Fitting a nanobody to a charged strand and its neighbouring aromatic loops

An exposed strand flanked by arginines poses a mixed chemical problem: a binder must satisfy backbone hydrogen bonds and accommodate charge, and at this site it must also meet aromatic side chains on the adjacent loops. The target is a secreted protein from Pseudomonadota, or possibly one domain of it, and the binder is a 119-residue nanobody. All structures and binding effects here are computed rather than measured.

Target sequence: MRYCFVLLFAATPALAEPPVVEAVQAAQSGSGWRFDVTVSHPDTGWEHYADGWQVETETGDVLGTRLLAHPHETEQPFTRSLSGMSIPEGITTVYIRTKCLVDGWSRETVQYSLK

Starting nanobody: QVQLVESGGGVVQPGRSLRLSCAASGFTFSDAVMGWYRQAPGKQRELVAYIYIGSGETRYADSVKGRFTISRDNSKNTMYLQMNSLKPEDTAVYYCAREDASPYSELYWGQGTQVTVSS

Predicted structure:
Amino acid sequence: MRYCFVLLFAATPALAEPPVVEAVQAAQSGSGWRFDVTVSHPDTGWEHYADGWQVETETGDVLGTRLLAHPHETEQPFTRSLSGMSIPEGITTVYIRTKCLVDGWSRETVQYSLK
Amino acid sequence: QVQLVESGGGVVQPGRSLRLSCAASGFTFSDAVMGWYRQAPGKQRELVAYIYIGSGETRYADSVKGRFTISRDNSKNTMYLQMNSLKPEDTAVYYCAREDASPYSELYWGQGTQVTVSS
């Protein structure tokens, strides 16, 4: 008899899809940068939902994080904003990373030019 | 215009209780989705508890389920967090938060109240 301890396979969700960035808009004012980020994700409730996004430099330094406070089972896609971000002078490109409660931070980012 | 003022924090021993209050003004309180977040030193701010519009559905982080209870009193424009069976891991600054359901909304935060659980 082979002892197969692969009982771990029974709960592995194939639904590990990062929230998709549908749109990014950014504007600078005297108080810093504002980002409006539109995401979509197959939220199913408090056990599985998009719970954040963040703006990063090319080297992965976090410039700002926007927590997404609750599931959006029917409002998809949806847009949330973060204001007052400081972006170091000389940075012309930033990267948006998304988070799912279950899977954590996405491996991939979406590039955005500040122009 | 929007104001959120937390109170009720303090230093307590493990196993004790605290009740936090969040006094709100500058918006229609019964139309807001409200929550409690916390931030320990060196960590990101995390959701603790959330309460939907009116006397609506409540949600809790797994780490506080069964110990913490969120509630709101719309007649007093006040949200509460009853924290029982406090643990050292609950040590953090606790923030009241408000968000409406409109697109492009931002989270509005209070100034925070410190909770320290230590023997």

Numbering is sequential along each chain and follows no antibody scheme. In the starting model, Y104 and S105 of the binder's CDR3 pair their backbones with target T79 and S81. Binder E99 forms salt bridges with target R66 and R80, and binder E106 with target R34. CDR2 lies against target W46, A69 and H70. Each candidate makes substitutions in the running best, initially this nanobody, and is compared with it.

The first candidate, P103D, replaces a CDR3 proline that only grazes target T79 and R80. The variant gains predicted affinity and becomes the running best. The aspartate rests against T79, hydrogen-bonds to its backbone and forms a salt bridge with R80, so the gain probably comes from giving these polar groups a partner.

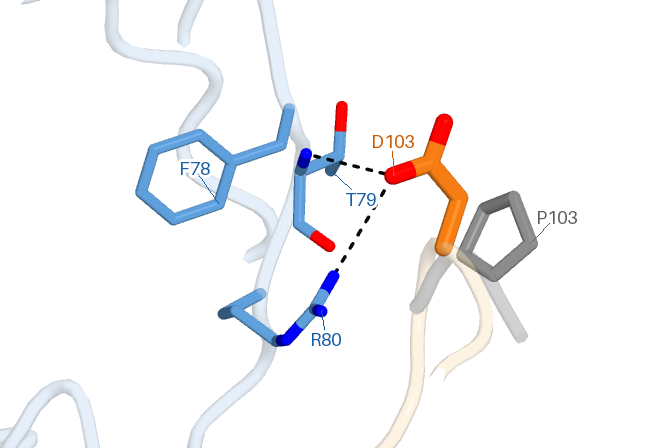
P103D beside target F78, T79 and R80, with the old side chain gray, the new one orange and target residues blue. Throughout, dashed lines are the polar contacts of just the one model drawn; the text goes by what most predictions agree on, which may be fewer bonds.

D103Q, Y104K and E106L together replace that aspartate, a tyrosine lying on target D36 and T79, and the glutamate paired with target R34. With these in place, the binder is predicted to bind far worse, and they are dropped. No reliable binding geometry emerges. Removing two acids and adding a lysine plausibly suits the arginine-rich surface poorly.

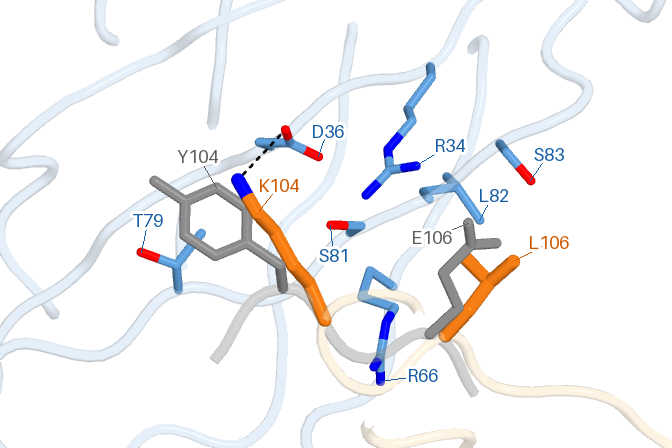
Y104K and E106L near target R34, D36, T79, S81 and S83.

Y52L and Y104T replace a CDR2 ring touching target W46 and H70 and the CDR3 ring on target D36 and T79. Modelled against the target, the pair shows a large loss in affinity and is discarded. The binder cannot be placed with confidence, perhaps because smaller side chains cover less of both patches.

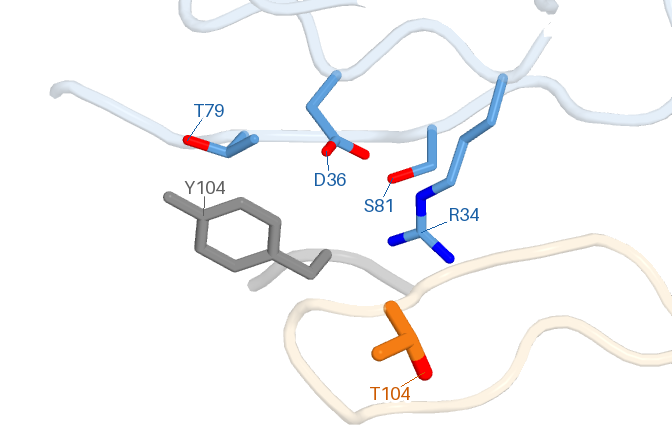
Y104T with target R34, D36, T79 and S81.

D103A removes the carboxylate that engages target T79 and R80. This binder is expected to bind far more weakly than the running best, so the aspartate stays. Its placement is uncertain, which fits a methyl group's inability to supply either the hydrogen bond or the salt bridge.

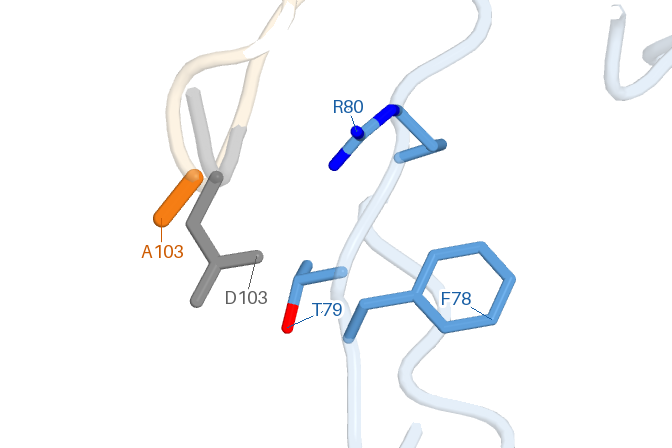
D103A with target F78, T79 and R80.

V33Y in CDR1 and S55T in CDR2 alter residues with no steady hold on the target. The computed result is a gain over the running best, and both are carried forward. Y33 now lies against target H70, while T55 makes no lasting contact and binder Y52 leaves target W46. The larger ring's reach is the likelier explanation, although neither substitution is tested alone.

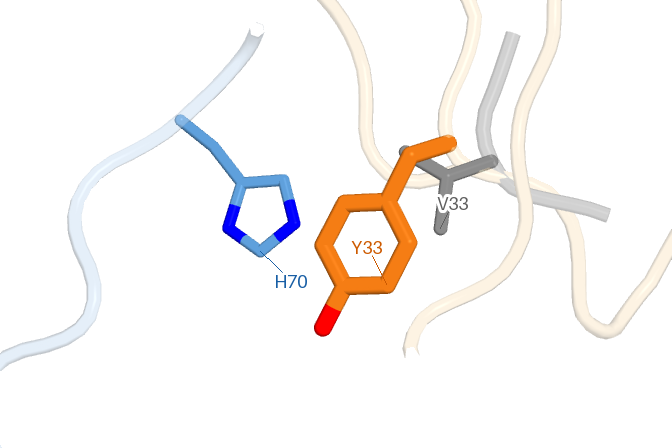
V33Y beside target H70.

R59M and S105D change a CDR2 arginine resting on target W46 and a serine that hydrogen-bonds to target R80 and, through its backbone, to R66 and S81. Together they appear in the model to disfavor binding strongly, and neither is kept. No dependable complex is available to explain why, but an added acid near arginines is evidently no guarantee of improvement.

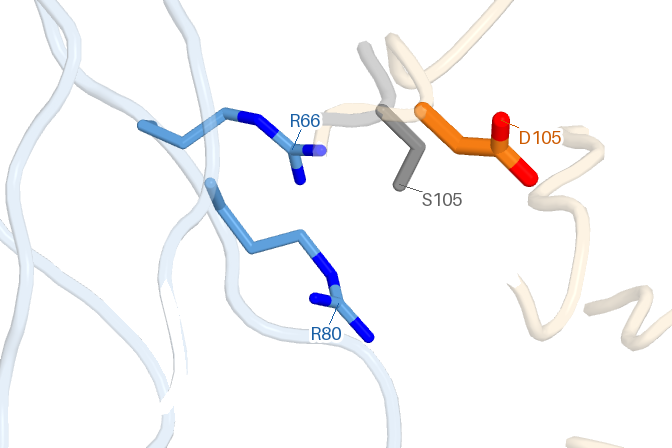
S105D with target R66 and R80.

A101L and D103P replace an alanine that brushes target E75 and R80 and the aspartate bound to target T79 and R80. The variant loses predicted affinity and is set aside. L101 finds no steady partner, P103 only skims the strand, and binder S102 loses its backbone hydrogen bond to R80. The aspartate's bonds seem to outweigh its proximity to the like-charged E75.

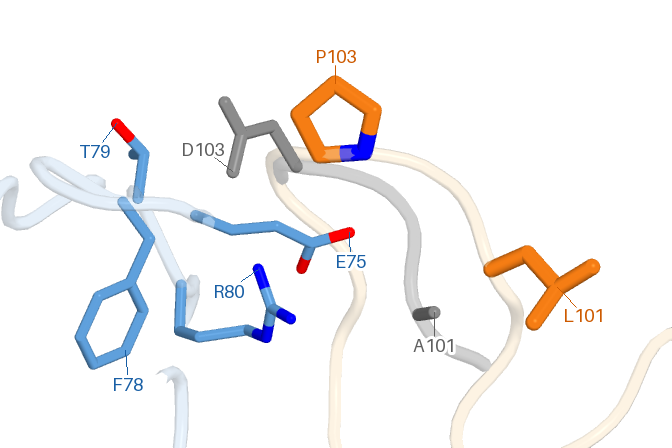
D103P and A101L near target E75, F78, T79 and R80.

Y52F removes the hydroxyl from a tyrosine that now has no steady target contact. With it in place, the binder is predicted to bind about as well, and the running best stands. F52 meets target H70 and binder L47 meets target W46, yet these added contacts bring no clear benefit.

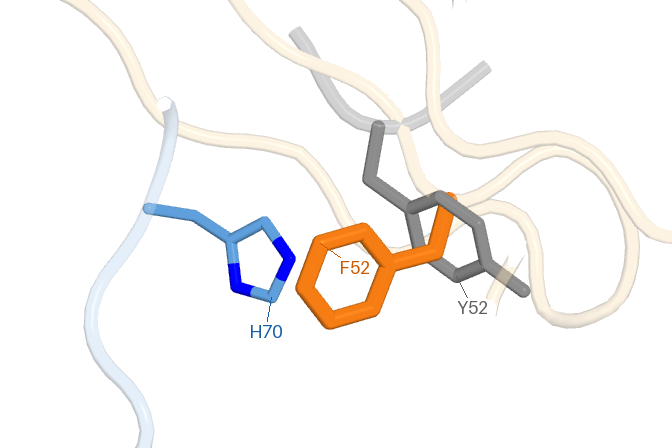
Y52F beside target H70.

Y52F, S102R and Y104G change that same tyrosine, the serine whose backbone bonds to target R80, and the ring on target D36 and T79. The calculation gives a loss in affinity, and the set is rejected. F52 reaches target H70, R102 makes only glancing contact, and binder E106 loses its bond to the backbone of target S83. G104 retains its backbone hydrogen bonds, so lost ring packing or added flexibility may contribute.

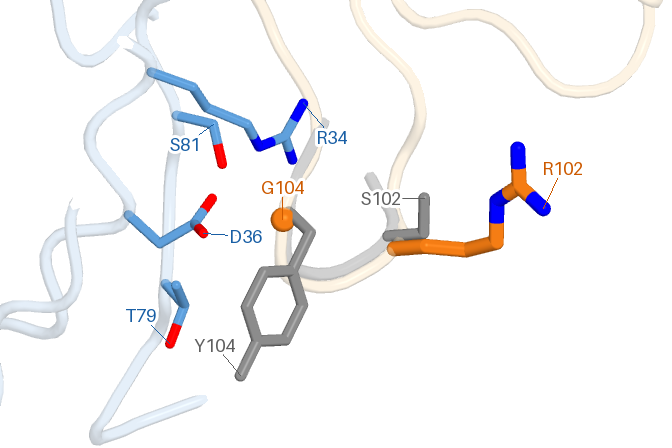
Y104G and S102R with target R34, D36, T79 and S81.

Y33V and S102W replace the ring against target H70 and the serine bonded to target R80. This binder is predicted to bind far more weakly than the running best and is not retained. It has no well-defined placement. Earlier designs dock with V33, which hints that tryptophan is hard to accommodate, but its effect is not isolated.

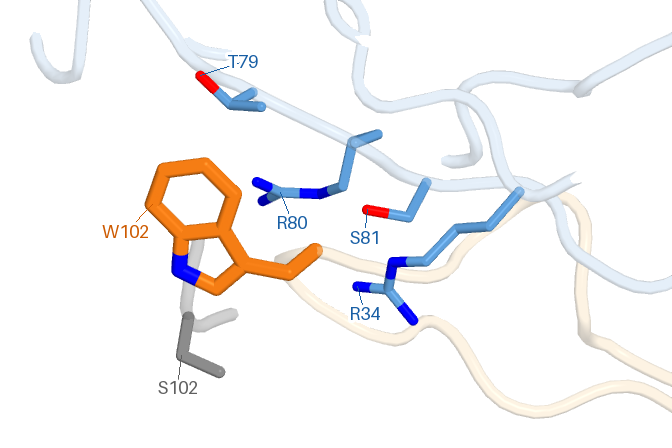
S102W laid onto the earlier design's pose, near target R34, T79, R80 and S81.

Y104G alone removes the side chain covering target D36 and T79. The result is a large predicted loss in binding relative to the running best, which keeps its tyrosine. The model finds no convincing arrangement. Glycine can still form backbone bonds, so the ring probably supplies packing and helps hold the loop in shape.

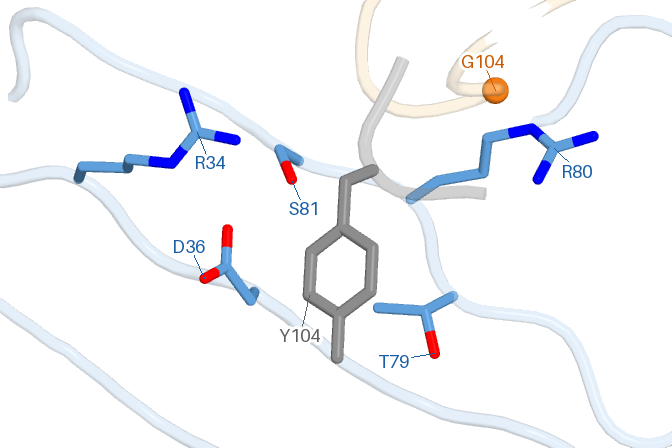
Y104G laid onto the earlier design's pose, near target R34, D36, T79, R80 and S81.

D103I puts a branched hydrocarbon in place of the acid that engages target T79 and R80. Taken on its own, it is computed to disfavor binding strongly and is dropped. I103 makes no steady contact, and hydrogen bonds from binder S102 to target R80 and from binder E106 to the target S83 backbone disappear. The aspartate may therefore help position its neighbours too.

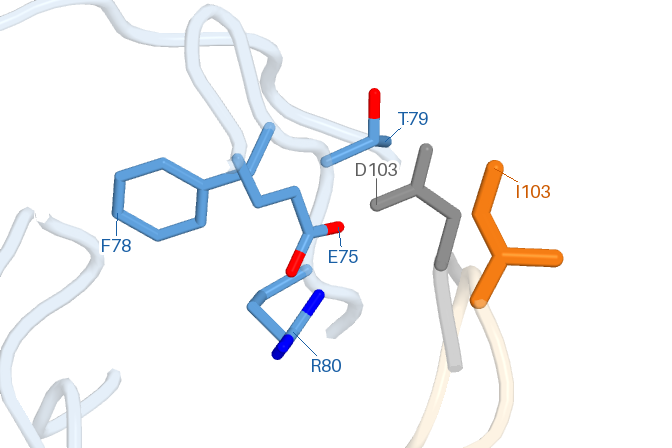
D103I with target E75, F78, T79 and R80.

R59F and E106Y replace the arginine on target W46 and the glutamate contacting target R34, S81 and S83. The variant loses much of its predicted affinity and is discarded. F59 still touches W46, now joined by binder L47, while Y106 lies on R34 and S83 and hydrogen-bonds to R34. The missing salt bridge is a plausible cause, though R59F may share responsibility.

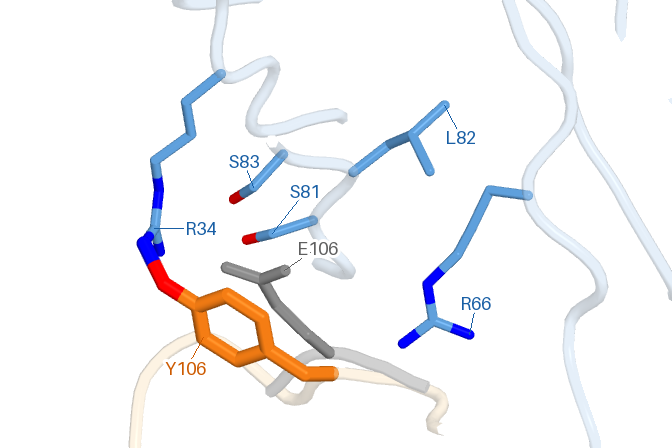
E106Y with target R34, R66, S81, L82 and S83.

F29S, Y52F and A101I alter two aromatics without steady contacts, in CDR1 and CDR2, and the alanine that brushes target E75 and R80. With all three in place, the binder is predicted to bind better and becomes the running best. S29 has no steady contact, while F52 rests on target H70 and I101 grazes it. Binder Y33 gains target A69, binder E99 hydrogen-bonds to H70, and binder Y50 exchanges its packing on A69 and H70 for a hydrogen bond to target W46. Since Y52F alone is neutral, the gain may reflect this wider rearrangement.

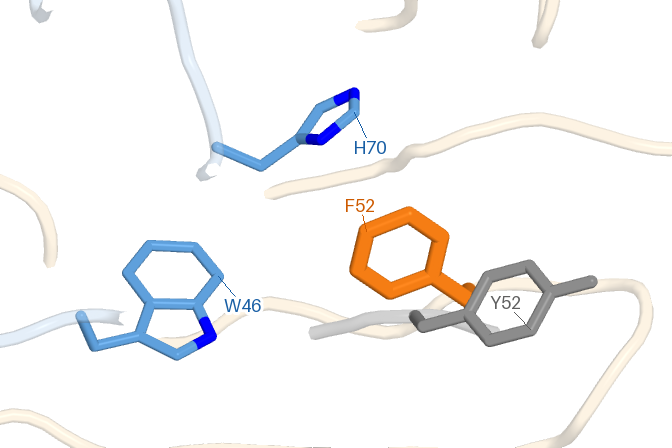
Y52F with target W46 and H70.

Y33V and Y104G remove the rings lying on target A69 and H70 and on target D36 and T79, respectively. Modelled against the target, the variant shows a large loss in affinity and is rejected. V33 reaches H70 but not A69, and G104 keeps only backbone bonds to target T79 and S81. The new hydrogen bonds of binder Y50 and E99 vanish, as does the contact of binder Y37 with target L67, suggesting that the whole interface loosens.

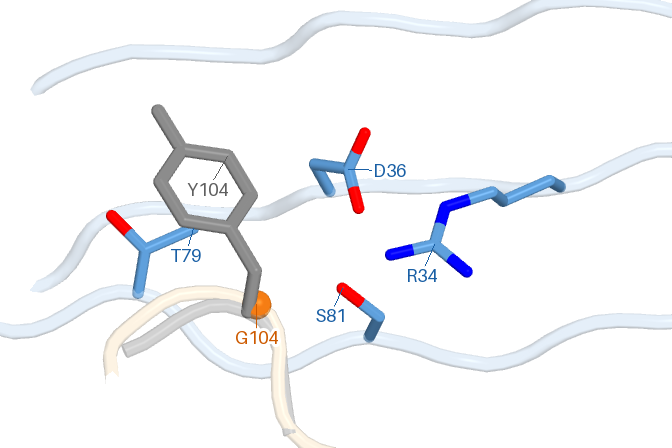
Y104G with target R34, D36, T79 and S81.

L107K replaces a CDR3 leucine that sits against target L67. This binder is expected to bind far more weakly than the running best, and the leucine stays. No trustworthy geometry results. Lysine probably spoils a hydrophobic contact while bringing positive charge near target R66.

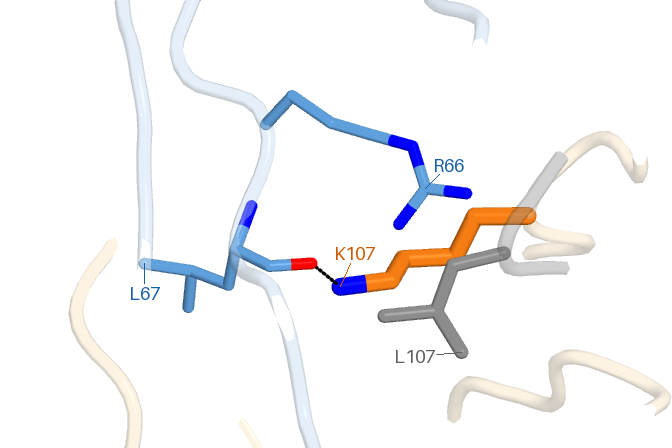
L107K with target R66 and L67.

Y104H exchanges the ring on target D36 and T79 for a smaller one. Predicted binding is roughly at parity with the running best, which is unchanged. H104 preserves the packing and backbone bonds and adds a hydrogen bond to D36, while binder S102 loses its bond to target R80. A flat ring seems to matter more here than tyrosine specifically.

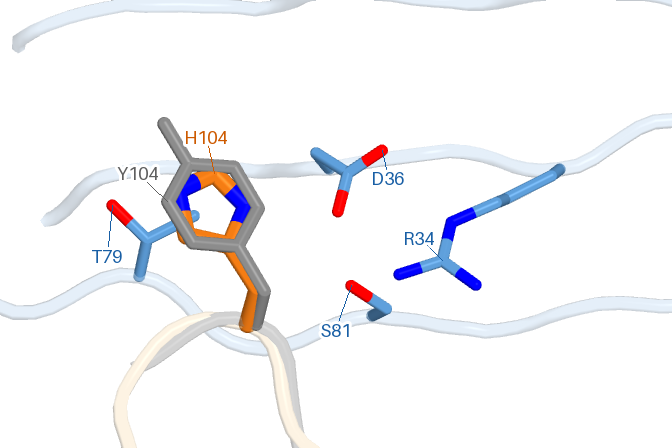
Y104H with target R34, D36, T79 and S81.

The best design overall carries F29S, V33Y, Y52F, S55T, A101I and P103D. Its interface is confidently modelled, and it is predicted to bind far better than the starting nanobody.

Final sequence: QVQLVESGGGVVQPGRSLRLSCAASGFTSSDAYMGWYRQAPGKQRELVAYIFIGTGETRYADSVKGRFTISRDNSKNTMYLQMNSLKPEDTAVYYCAREDISDYSELYWGQGTQVTVSS

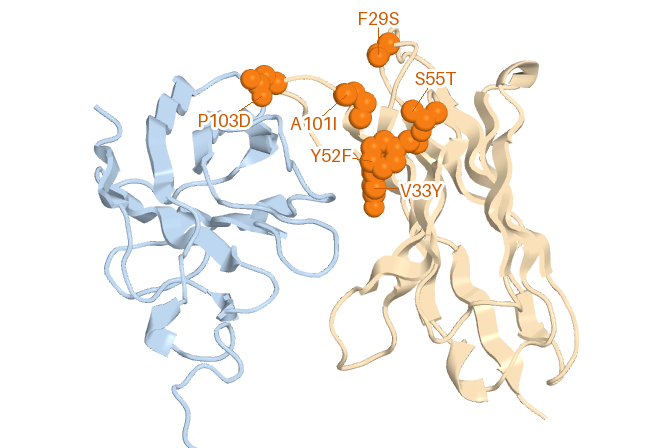
The whole final complex, with the target pale blue, the binder pale orange and side chains that differ from the start as orange spheres.

The predictions favor a binder whose CDR3 backbone, at positions 104 and 105, pairs with target T79 and S81, supported by well-placed acids. Aspartate at 103, facing target R80, has the clearest evidence. The case for binder E106 against target R34 rests on combined substitutions, and that for binder E99 against target R66 and R80 on contacts alone. Position 104 favors a ring, either tyrosine or histidine, and position 107 a hydrophobic side chain such as leucine against target L67. At the loops, the favored design sets binder Y33 and F52 against target H70, and binder Y50 and R59 against target W46, with R59 also pairing with target E47.

The predictions disfavor nonpolar residues at 103, glycine at 104 and lysine at 107. Combinations that put bulky residues at 102, aspartate at 105 or uncharged residues at 106 also fare poorly, although the individual cost of those substitutions remains unresolved.